A nanobody against an actinomycete Immunity protein 35 domain

A leucine in one of the target's strands met the binder in two ways, offering its side chain as a nonpolar surface and its backbone as a hydrogen-bonding partner. Around it lay neighbouring strand residues, helices and loops. The target was an Immunity protein 35 domain-containing protein from Actinomycetes, possibly a single domain of it, and the binder was a nanobody of 119 residues. All structures and binding effects described here were computed, and none was measured.

Target sequence: MPQITYDEARDLVRAQLEPGWTPGTFCLDDRKIVENDTMFVFAVGAREHLVDGDISYAVAGSVPVVYKETGELALLPSVDVGTDPTVTQRPNPDPTLR

Starting nanobody: EVQLLESGGGLVQPGGSLRLSCAASGRISSGWLMAWFRQAPGKERELVSEILGDLRIRYADSVKGRFTISRDNSKNTLYLQMNSLKPEDTAVYYCNAILLSYKGDEEYWGQGTLVTVSS

Predicted structure:
Amino acid sequence: MPQITYDEARDLVRAQLEPGWTPGTFCLDDRKIVENDTMFVFAVGAREHLVDGDISYAVAGSVPVVYKETGELALLPSVDVGTDPTVTQRPNPDPTLR
Amino acid sequence: EVQLLESGGGLVQPGGSLRLSCAASGRISSGWLMAWFRQAPGKERELVSEILGDLRIRYADSVKGRFTISRDNSKNTLYLQMNSLKPEDTAVYYCNAILLSYKGDEEYWGQGTLVTVSS
Repeated sequence: MPQITYDEARDLVRAQLEPGWTPGTFCLDDRKIVENDTMFVFAVGAREHLVDGDISYAVAGSVPVVYKETGELALLPSVDVGTDPTVTQRPNPDPTLR
Repeated sequence: EVQLLESGGGLVQPGGSLRLSCAASGRISSGWLMAWFRQAPGKERELVSEILGDLRIRYADSVKGRFTISRDNSKNTLYLQMNSLKPEDTAVYYCNAILLSYKGDEEYWGQGTLVTVSS
């Protein structure tokens, strides 16, 4: 079975986290594609923080990832992802920013 | 496989409080969607509250401000703190856990615990 695509993983994360989101307006910040060989990594939060810079909407929390082989959504500690040398990022040529 | 076991139900007077627990056996990670549902006699099962890790919590309008969902990952346990209880909160309360996956979700239910609110 082919691996899940970035767009499919992004759509899963948005579908699961956007309903009932608070505070502010849900935003998946896909201006960068963040991944390694096994998972896609996503930045989510309030649009008011991520786009507008209003720190009162900043959300501390786990990082949603989607595993490429299984399609499973998981939440990882941000420090684990941020210190993982296999995780790379590149500009997204077609971000949705929503 | 996952098994869910609720506890903490009982008889309480209006205005009282109860704390429900759901102990999970098996491997549940913080990425699983966990929830409390309830079913009163003659009514459909309804969502009370749900939690997705530390990123999202939702409540039914009828319980906002009175109920608090929380999760202790070290104990693999889901909680529902129920304050200011009303007779209309009387129901069997069920624990629900879902492994979210693009290839298909896996959903599990507990057996339920009875909460009775009466004067």

Residues are numbered sequentially along each chain, without an antibody numbering scheme. That leucine was the target's L73. In the starting model, the nanobody's CDR3 loop ran alongside it, pairing backbone to backbone with L73 and G71. CDR2 covered the target's helical Q16 and L17 and reached the loops around P19 and S62, while S30 in CDR1 bonded to the backbone of the target's L75. Each step changed the nanobody and was compared with the template, the best design up to that point.

L100T, in CDR3, gave a poorer predicted binder. The leucine had rested against the target's Q16 and L73 while its backbone paired with L73. With threonine, the complex could not be modelled with confidence. A shorter, partly polar side chain probably covered too little of this surface, and the change was dropped.

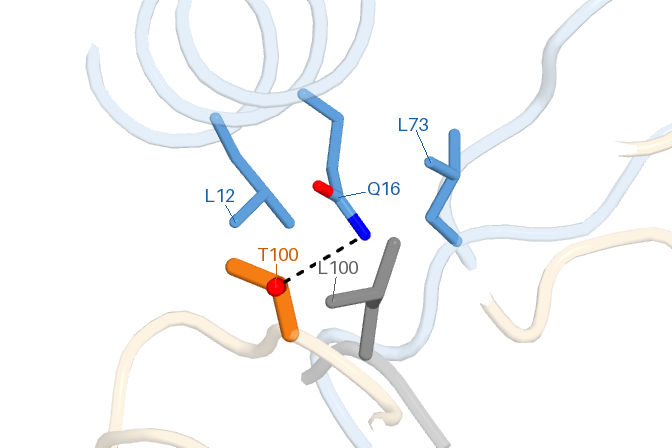
L100T beside target residues L12, Q16 and L73, with the old side chain in gray, the new one in orange and the target's residues in blue. In every panel, a dashed line is a polar contact in that particular model; the text follows the consensus of the predictions, so the two can differ.

L55T, in CDR2, was predicted to bind far worse. The leucine had lain against the target's L17 and L75, and the variant yielded no reliable model of the complex. Two leucines make an oily patch, which a small side chain bearing a hydroxyl would be expected to suit badly.

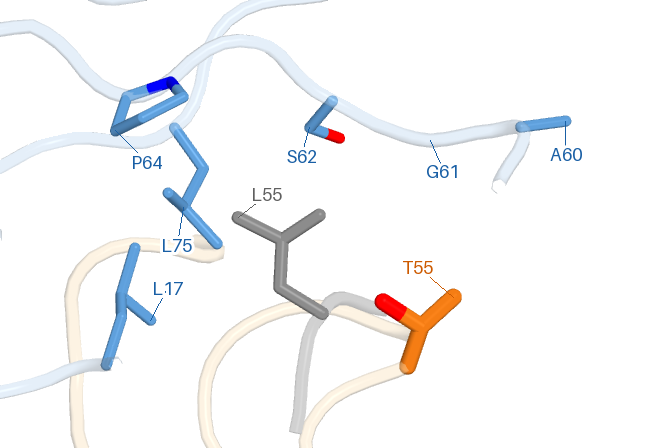
L55T laid onto the earlier design's pose, near target residues L17, P64 and L75.

A large predicted loss followed L52E, also in CDR2. L52 had touched the target's Q16 and L17, whereas the glutamate variant could not be placed with any certainty. Burying a carboxylate is costly without a compensating charge, and neither neighbour offered one, which may account for the result.

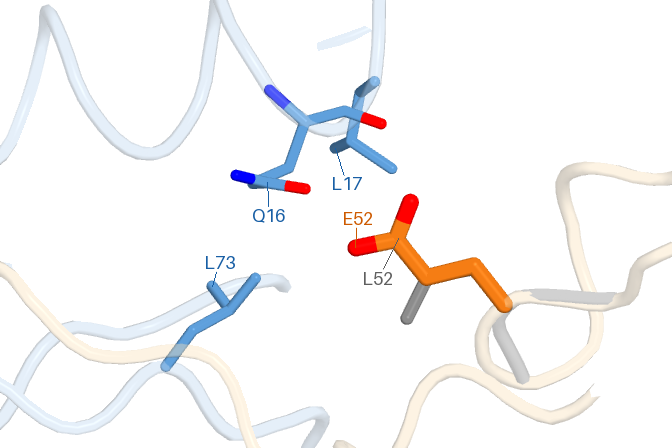
L52E laid onto the earlier design's pose, near target residues Q16, L17 and L73.

G31P, in CDR1, made a far poorer predicted binder. The glycine had only grazed the target's L73, A74 and L75, and with proline the binding arrangement became uncertain. Such faint contacts explained little. The loop may have needed glycine's small size or its backbone freedom, both of which proline removes.

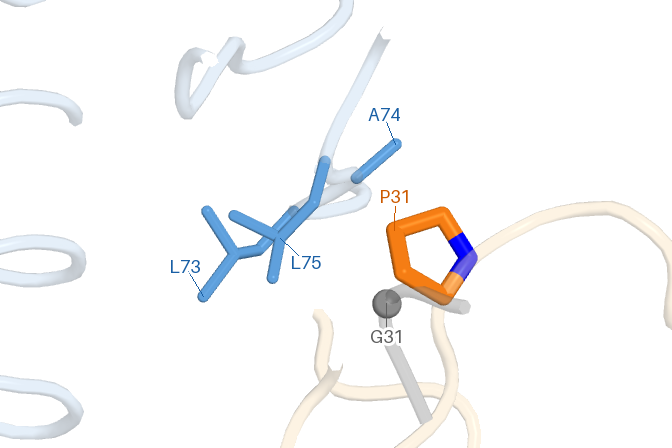
G31P beside target residues L73, A74 and L75.

The CDR2 pair L52I/R58Y was predicted to bind worse. In the template, L52 met the target's Q16 and L17, and R58 lay against its G20. No dependable model showed what replaced these contacts. Isoleucine keeps leucine's nonpolar character but branches nearer the backbone, while tyrosine trades a flexible cation for a ring, and either could have been responsible. The starting design remained the template.

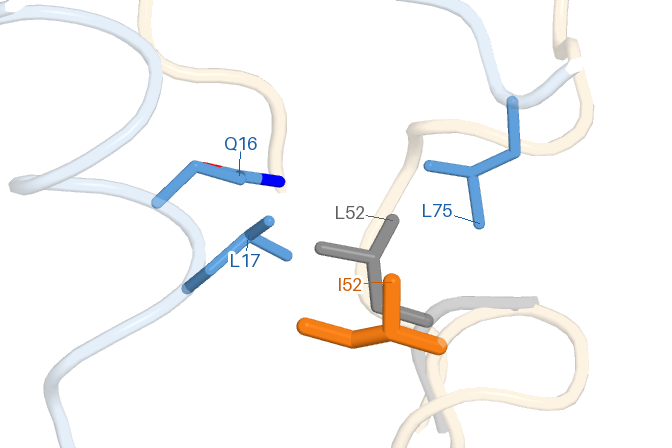
L52I, from the L52I/R58Y pair, beside target residues Q16, L17 and L75.

S101R, in CDR3, was predicted to bind far better. The serine had hydrogen-bonded to the backbone of the target's T70 and touched E72. Arginine gave up that bond but lay along T70, G71 and E72, while the binder's K103 lost its hold on the target's E69 and T70. The longer side chain and a positive charge near acidic E72 plausibly outweighed these losses, although no salt bridge appeared. This variant became the template.

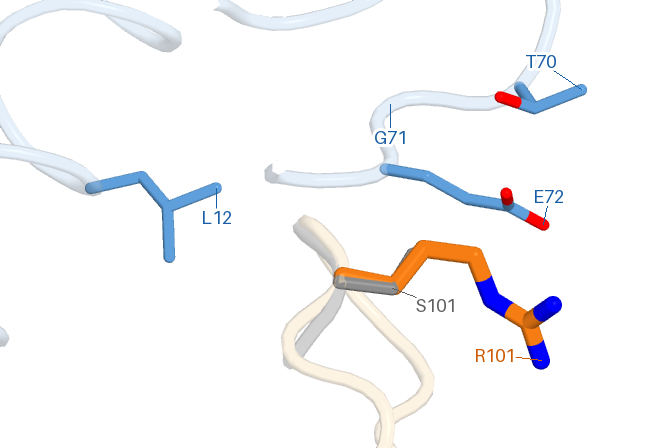
S101R beside target residues L12, T70, G71 and E72.

With L100I, the nanobody was a better predicted binder. Isoleucine kept the contacts with the target's Q16 and L73, preserved the backbone pairing and also reached L12 in the helix. In CDR2, L55 gained contact with the target's P64, and R56 gained a hydrogen bond to the Q16 side chain. Branching near the backbone suits an extended chain, but threonine shares that feature, so a fully nonpolar side chain of sufficient size seemed to matter too. The change was carried forward.

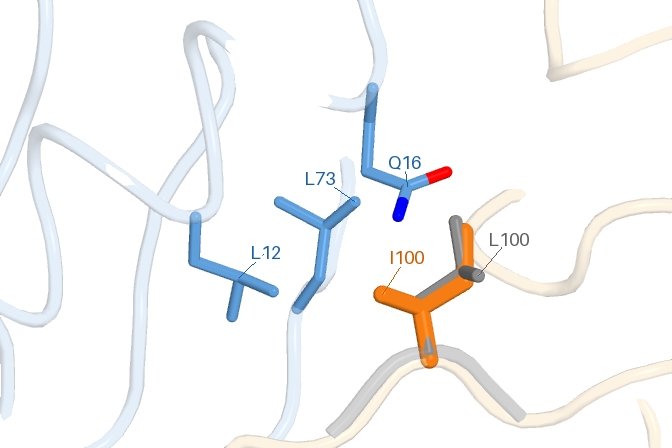
L100I beside target residues L12, Q16 and L73.

G31W/Y102M, spanning CDR1 and CDR3, brought a large predicted loss. Where glycine had made little contact, tryptophan bonded to the target's E72 and leaned on A74 and L75. Methionine kept the tyrosine's backbone pairing with G71 and its contacts with I4 and E8, and added A9 and L12, but lost the hydrogen bond to E8. In CDR2, L55 left the target's P64, and R56 and R58 lost bonds to Q16 and P19. New local contacts may have come at the expense of the overall fit, though the blame could not be assigned to either change. Neither was kept.

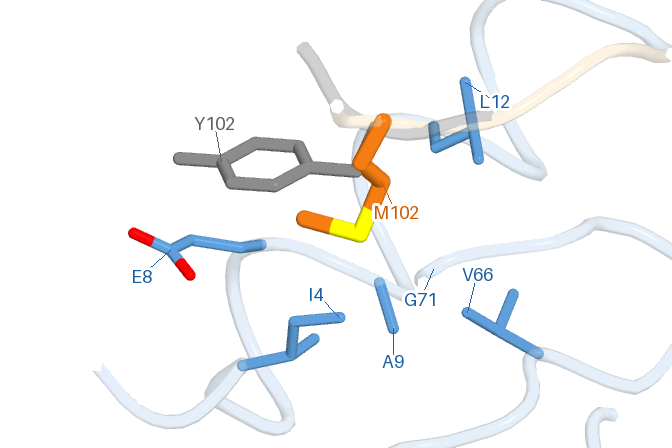
Y102M, from the G31W/Y102M pair, beside target residues I4, E8, A9, L12 and G71.

D54E, in CDR2, left predicted binding about the same. Like aspartate, glutamate hydrogen-bonded to both the backbone and the side chain of the target's S62. It also pressed against that serine, while the binder's L55 slipped away from P64. The loop apparently accepted a carboxylate at either length, and the template retained D54.

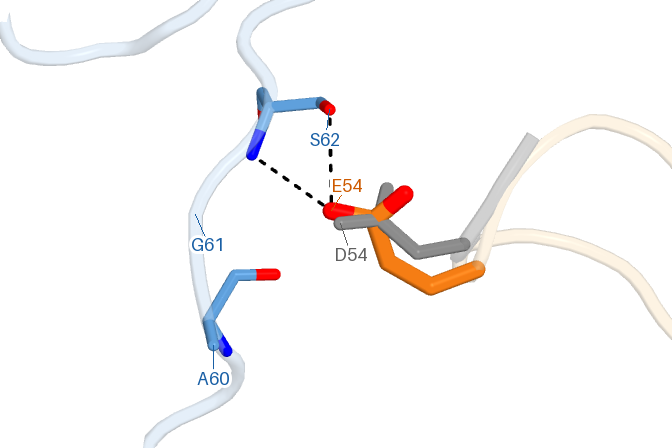
D54E beside target residues A60, G61 and S62.

R58S, further along CDR2, also made no clear difference to predicted binding. The arginine now lay against the target's P19 and bonded to its backbone, whereas serine made no lasting contact. The binder's L55 exchanged the target's P64 for G61. The arginine's contacts therefore seemed dispensable, perhaps because water competes well for hydrogen bonds at the rim of an interface. The template stayed as it was.

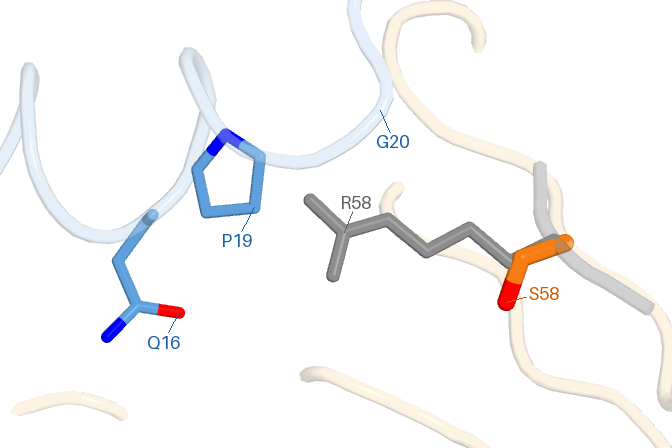
R58S beside target residues Q16, P19 and G20.

The CDR2 change R56N produced a poorer predicted binder. Arginine had bonded to the backbone and side chain of the target's Q16. Asparagine bonded to the P19 backbone instead, R58 lost its own bond there, and L52 regained contact with the target's L17. A long hydrogen-bond donor able to engage Q16 appeared more useful than a short one, and R56 was retained.

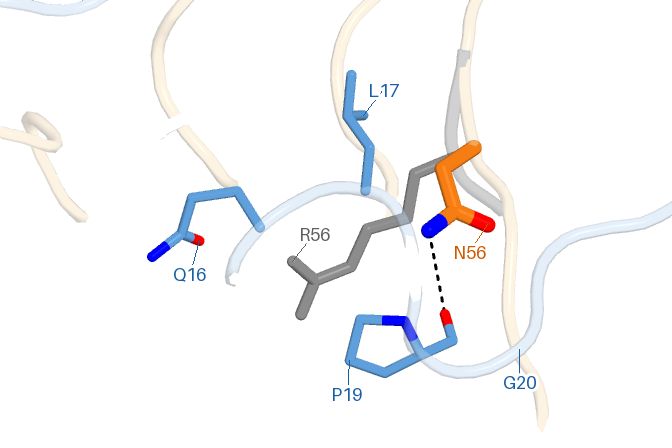
R56N beside target residues Q16, L17, P19 and G20.

I100Q, in CDR3, was predicted to bind far worse. Isoleucine had sat among the target's L12, Q16 and L73, and the glutamine variant gave no trustworthy complex. Glutamine has ample length but ends in a polar amide. Together with the threonine result, this suggested that the space between the target's helix and strand called for hydrocarbon.

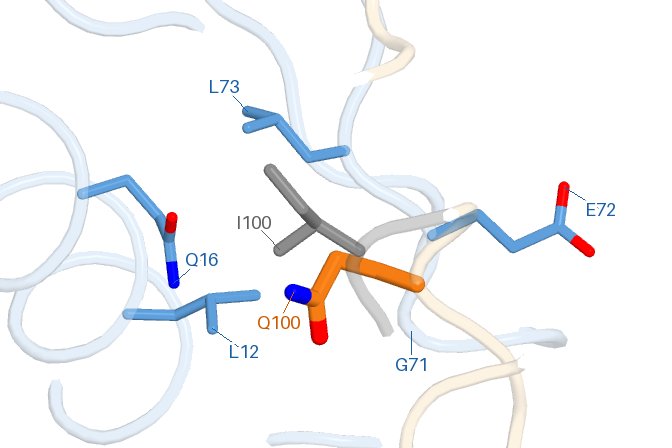
I100Q laid onto the earlier design's pose, near target residues L12, Q16 and L73.

W32F/L99R, in CDR1 and CDR3, brought a predicted gain. The tryptophan had made no persistent contact with the target, and phenylalanine merely brushed E72. At position 99, leucine had simply touched E72, while arginine both lay against it and formed a salt bridge. The binder's R101 lost contact with the target's T70. Charge pairing was an appealing explanation, but neither change was tried alone, and the smaller ring could also have helped the loops settle. Both entered the template.

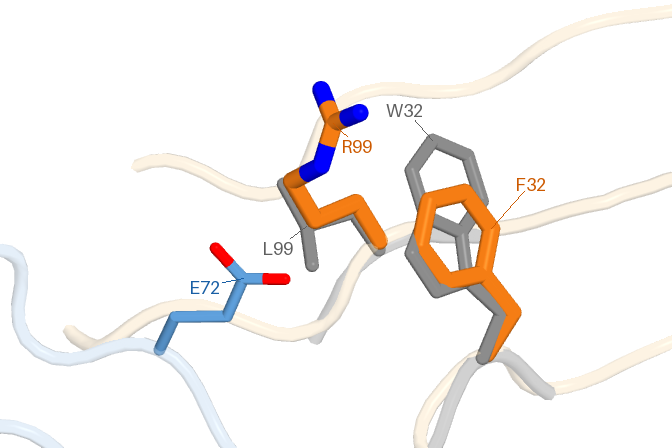
L99R and W32F beside target residue E72.

A far poorer predicted binder came from G53L in CDR2. The glycine had been just within reach of the target's L75, and with leucine the binder's position could not be established. Although leucine would suit L75 chemically, there may have been no room for it, or the turn may have needed a backbone shape that favors glycine. The change was discarded.

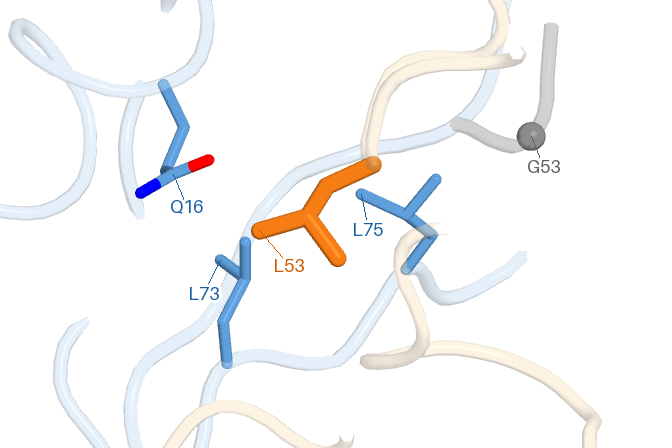
G53L laid onto the earlier design's pose, near target residues Q16, L73 and L75.

L55I/R56L, at adjacent CDR2 positions, was a predicted loss. Isoleucine kept the target's L17 and L75 but no longer reached P64. Leucine at 56 touched L17 and gave up the arginine's bonds to Q16. The binder's R58 took over bonding to the Q16 backbone, while D54 sat less closely against the target's S62. The result agreed with R56N in suggesting a role for arginine at 56, but the altered shape at 55 could have contributed.

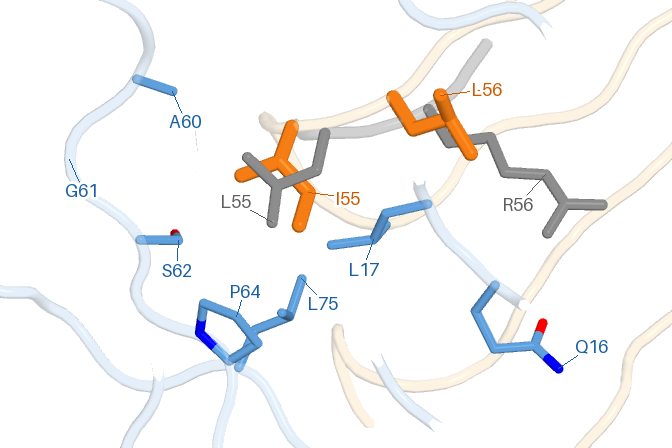
L55I and R56L beside target residues Q16, L17, S62, P64 and L75.

D54K/R99T, in CDR2 and CDR3, was predicted to bind far worse. D54 had lain against the target's G61 and S62 and hydrogen-bonded to the latter, while R99 had paired with E72. The variant could not be modelled convincingly. Lysine cannot accept hydrogen bonds as a carboxylate does, and threonine cannot form a salt bridge, so both sites probably suffered, in unknown proportions. The template kept both residues.

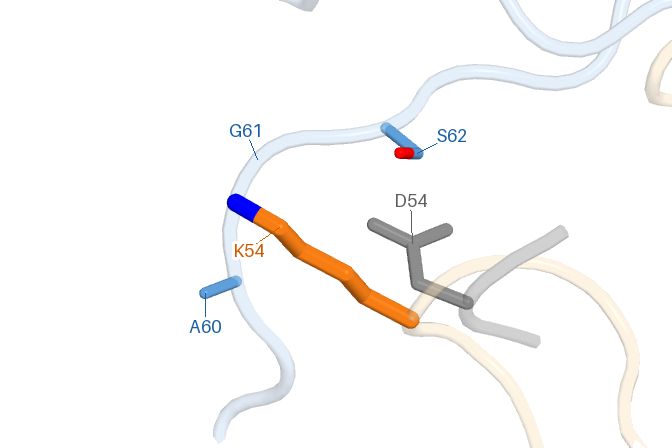
D54K, from the D54K/R99T pair, beside target residues A60, G61 and S62.

L52T, in CDR2, resulted in a large predicted loss. In this template the leucine rested on the target's L75, and threonine left the complex poorly defined. As with glutamate, a polar group seemed ill suited to this leucine-lined surface. The earlier variant containing isoleucine left open whether leucine's particular shape also mattered.

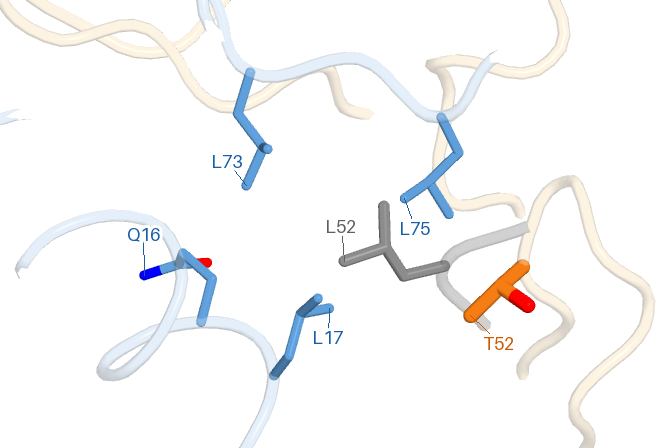
L52T beside target residues Q16, L17, L73 and L75.

The best design overall carried W32F/L99R/L100I/S101R. It was a far better predicted binder than the starting nanobody, and its interface was modelled with confidence.

Final nanobody: EVQLLESGGGLVQPGGSLRLSCAASGRISSGFLMAWFRQAPGKERELVSEILGDLRIRYADSVKGRFTISRDNSKNTLYLQMNSLKPEDTAVYYCNAIRIRYKGDEEYWGQGTLVTVSS

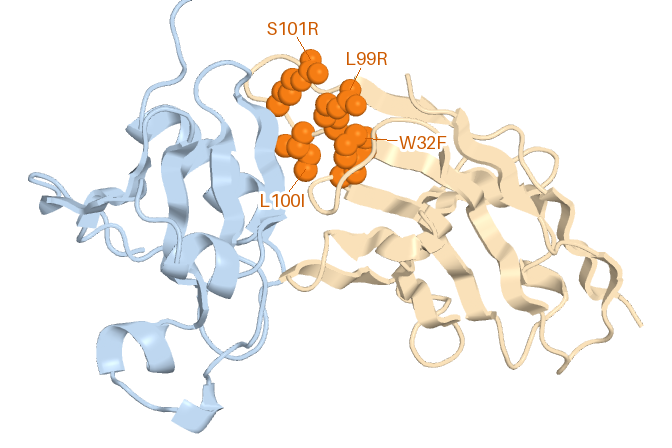
The whole final complex, with the target in pale blue, the binder in pale orange and the side chains that differ from the start as orange spheres.

The predictions favored a nonpolar centre bordered by well-placed polar groups. In CDR3, the target's L12, Q16 and L73 were best served by isoleucine at binder position 100, with backbone pairing to L73 and G71. The region around acidic E72 favored arginine at 101, and probably at 99, though that arginine arrived together with F32. Y102 supplied a ring against the target's I4 and a hydrogen bond to E8, but its separate worth was not tested.

In CDR2, the predictions favored leucines at 52 and 55 over the target's L17 and L75 patch, either acidic residue at 54 for the target's S62, and arginine at 56 for its Q16. Position 58 tolerated serine. The changes to avoid were polar or charged side chains at 52, 55 and 100, and bulky or rigid replacements for the glycines at 31 and 53, which seemed to matter for close fit or loop shape despite making so little contact themselves.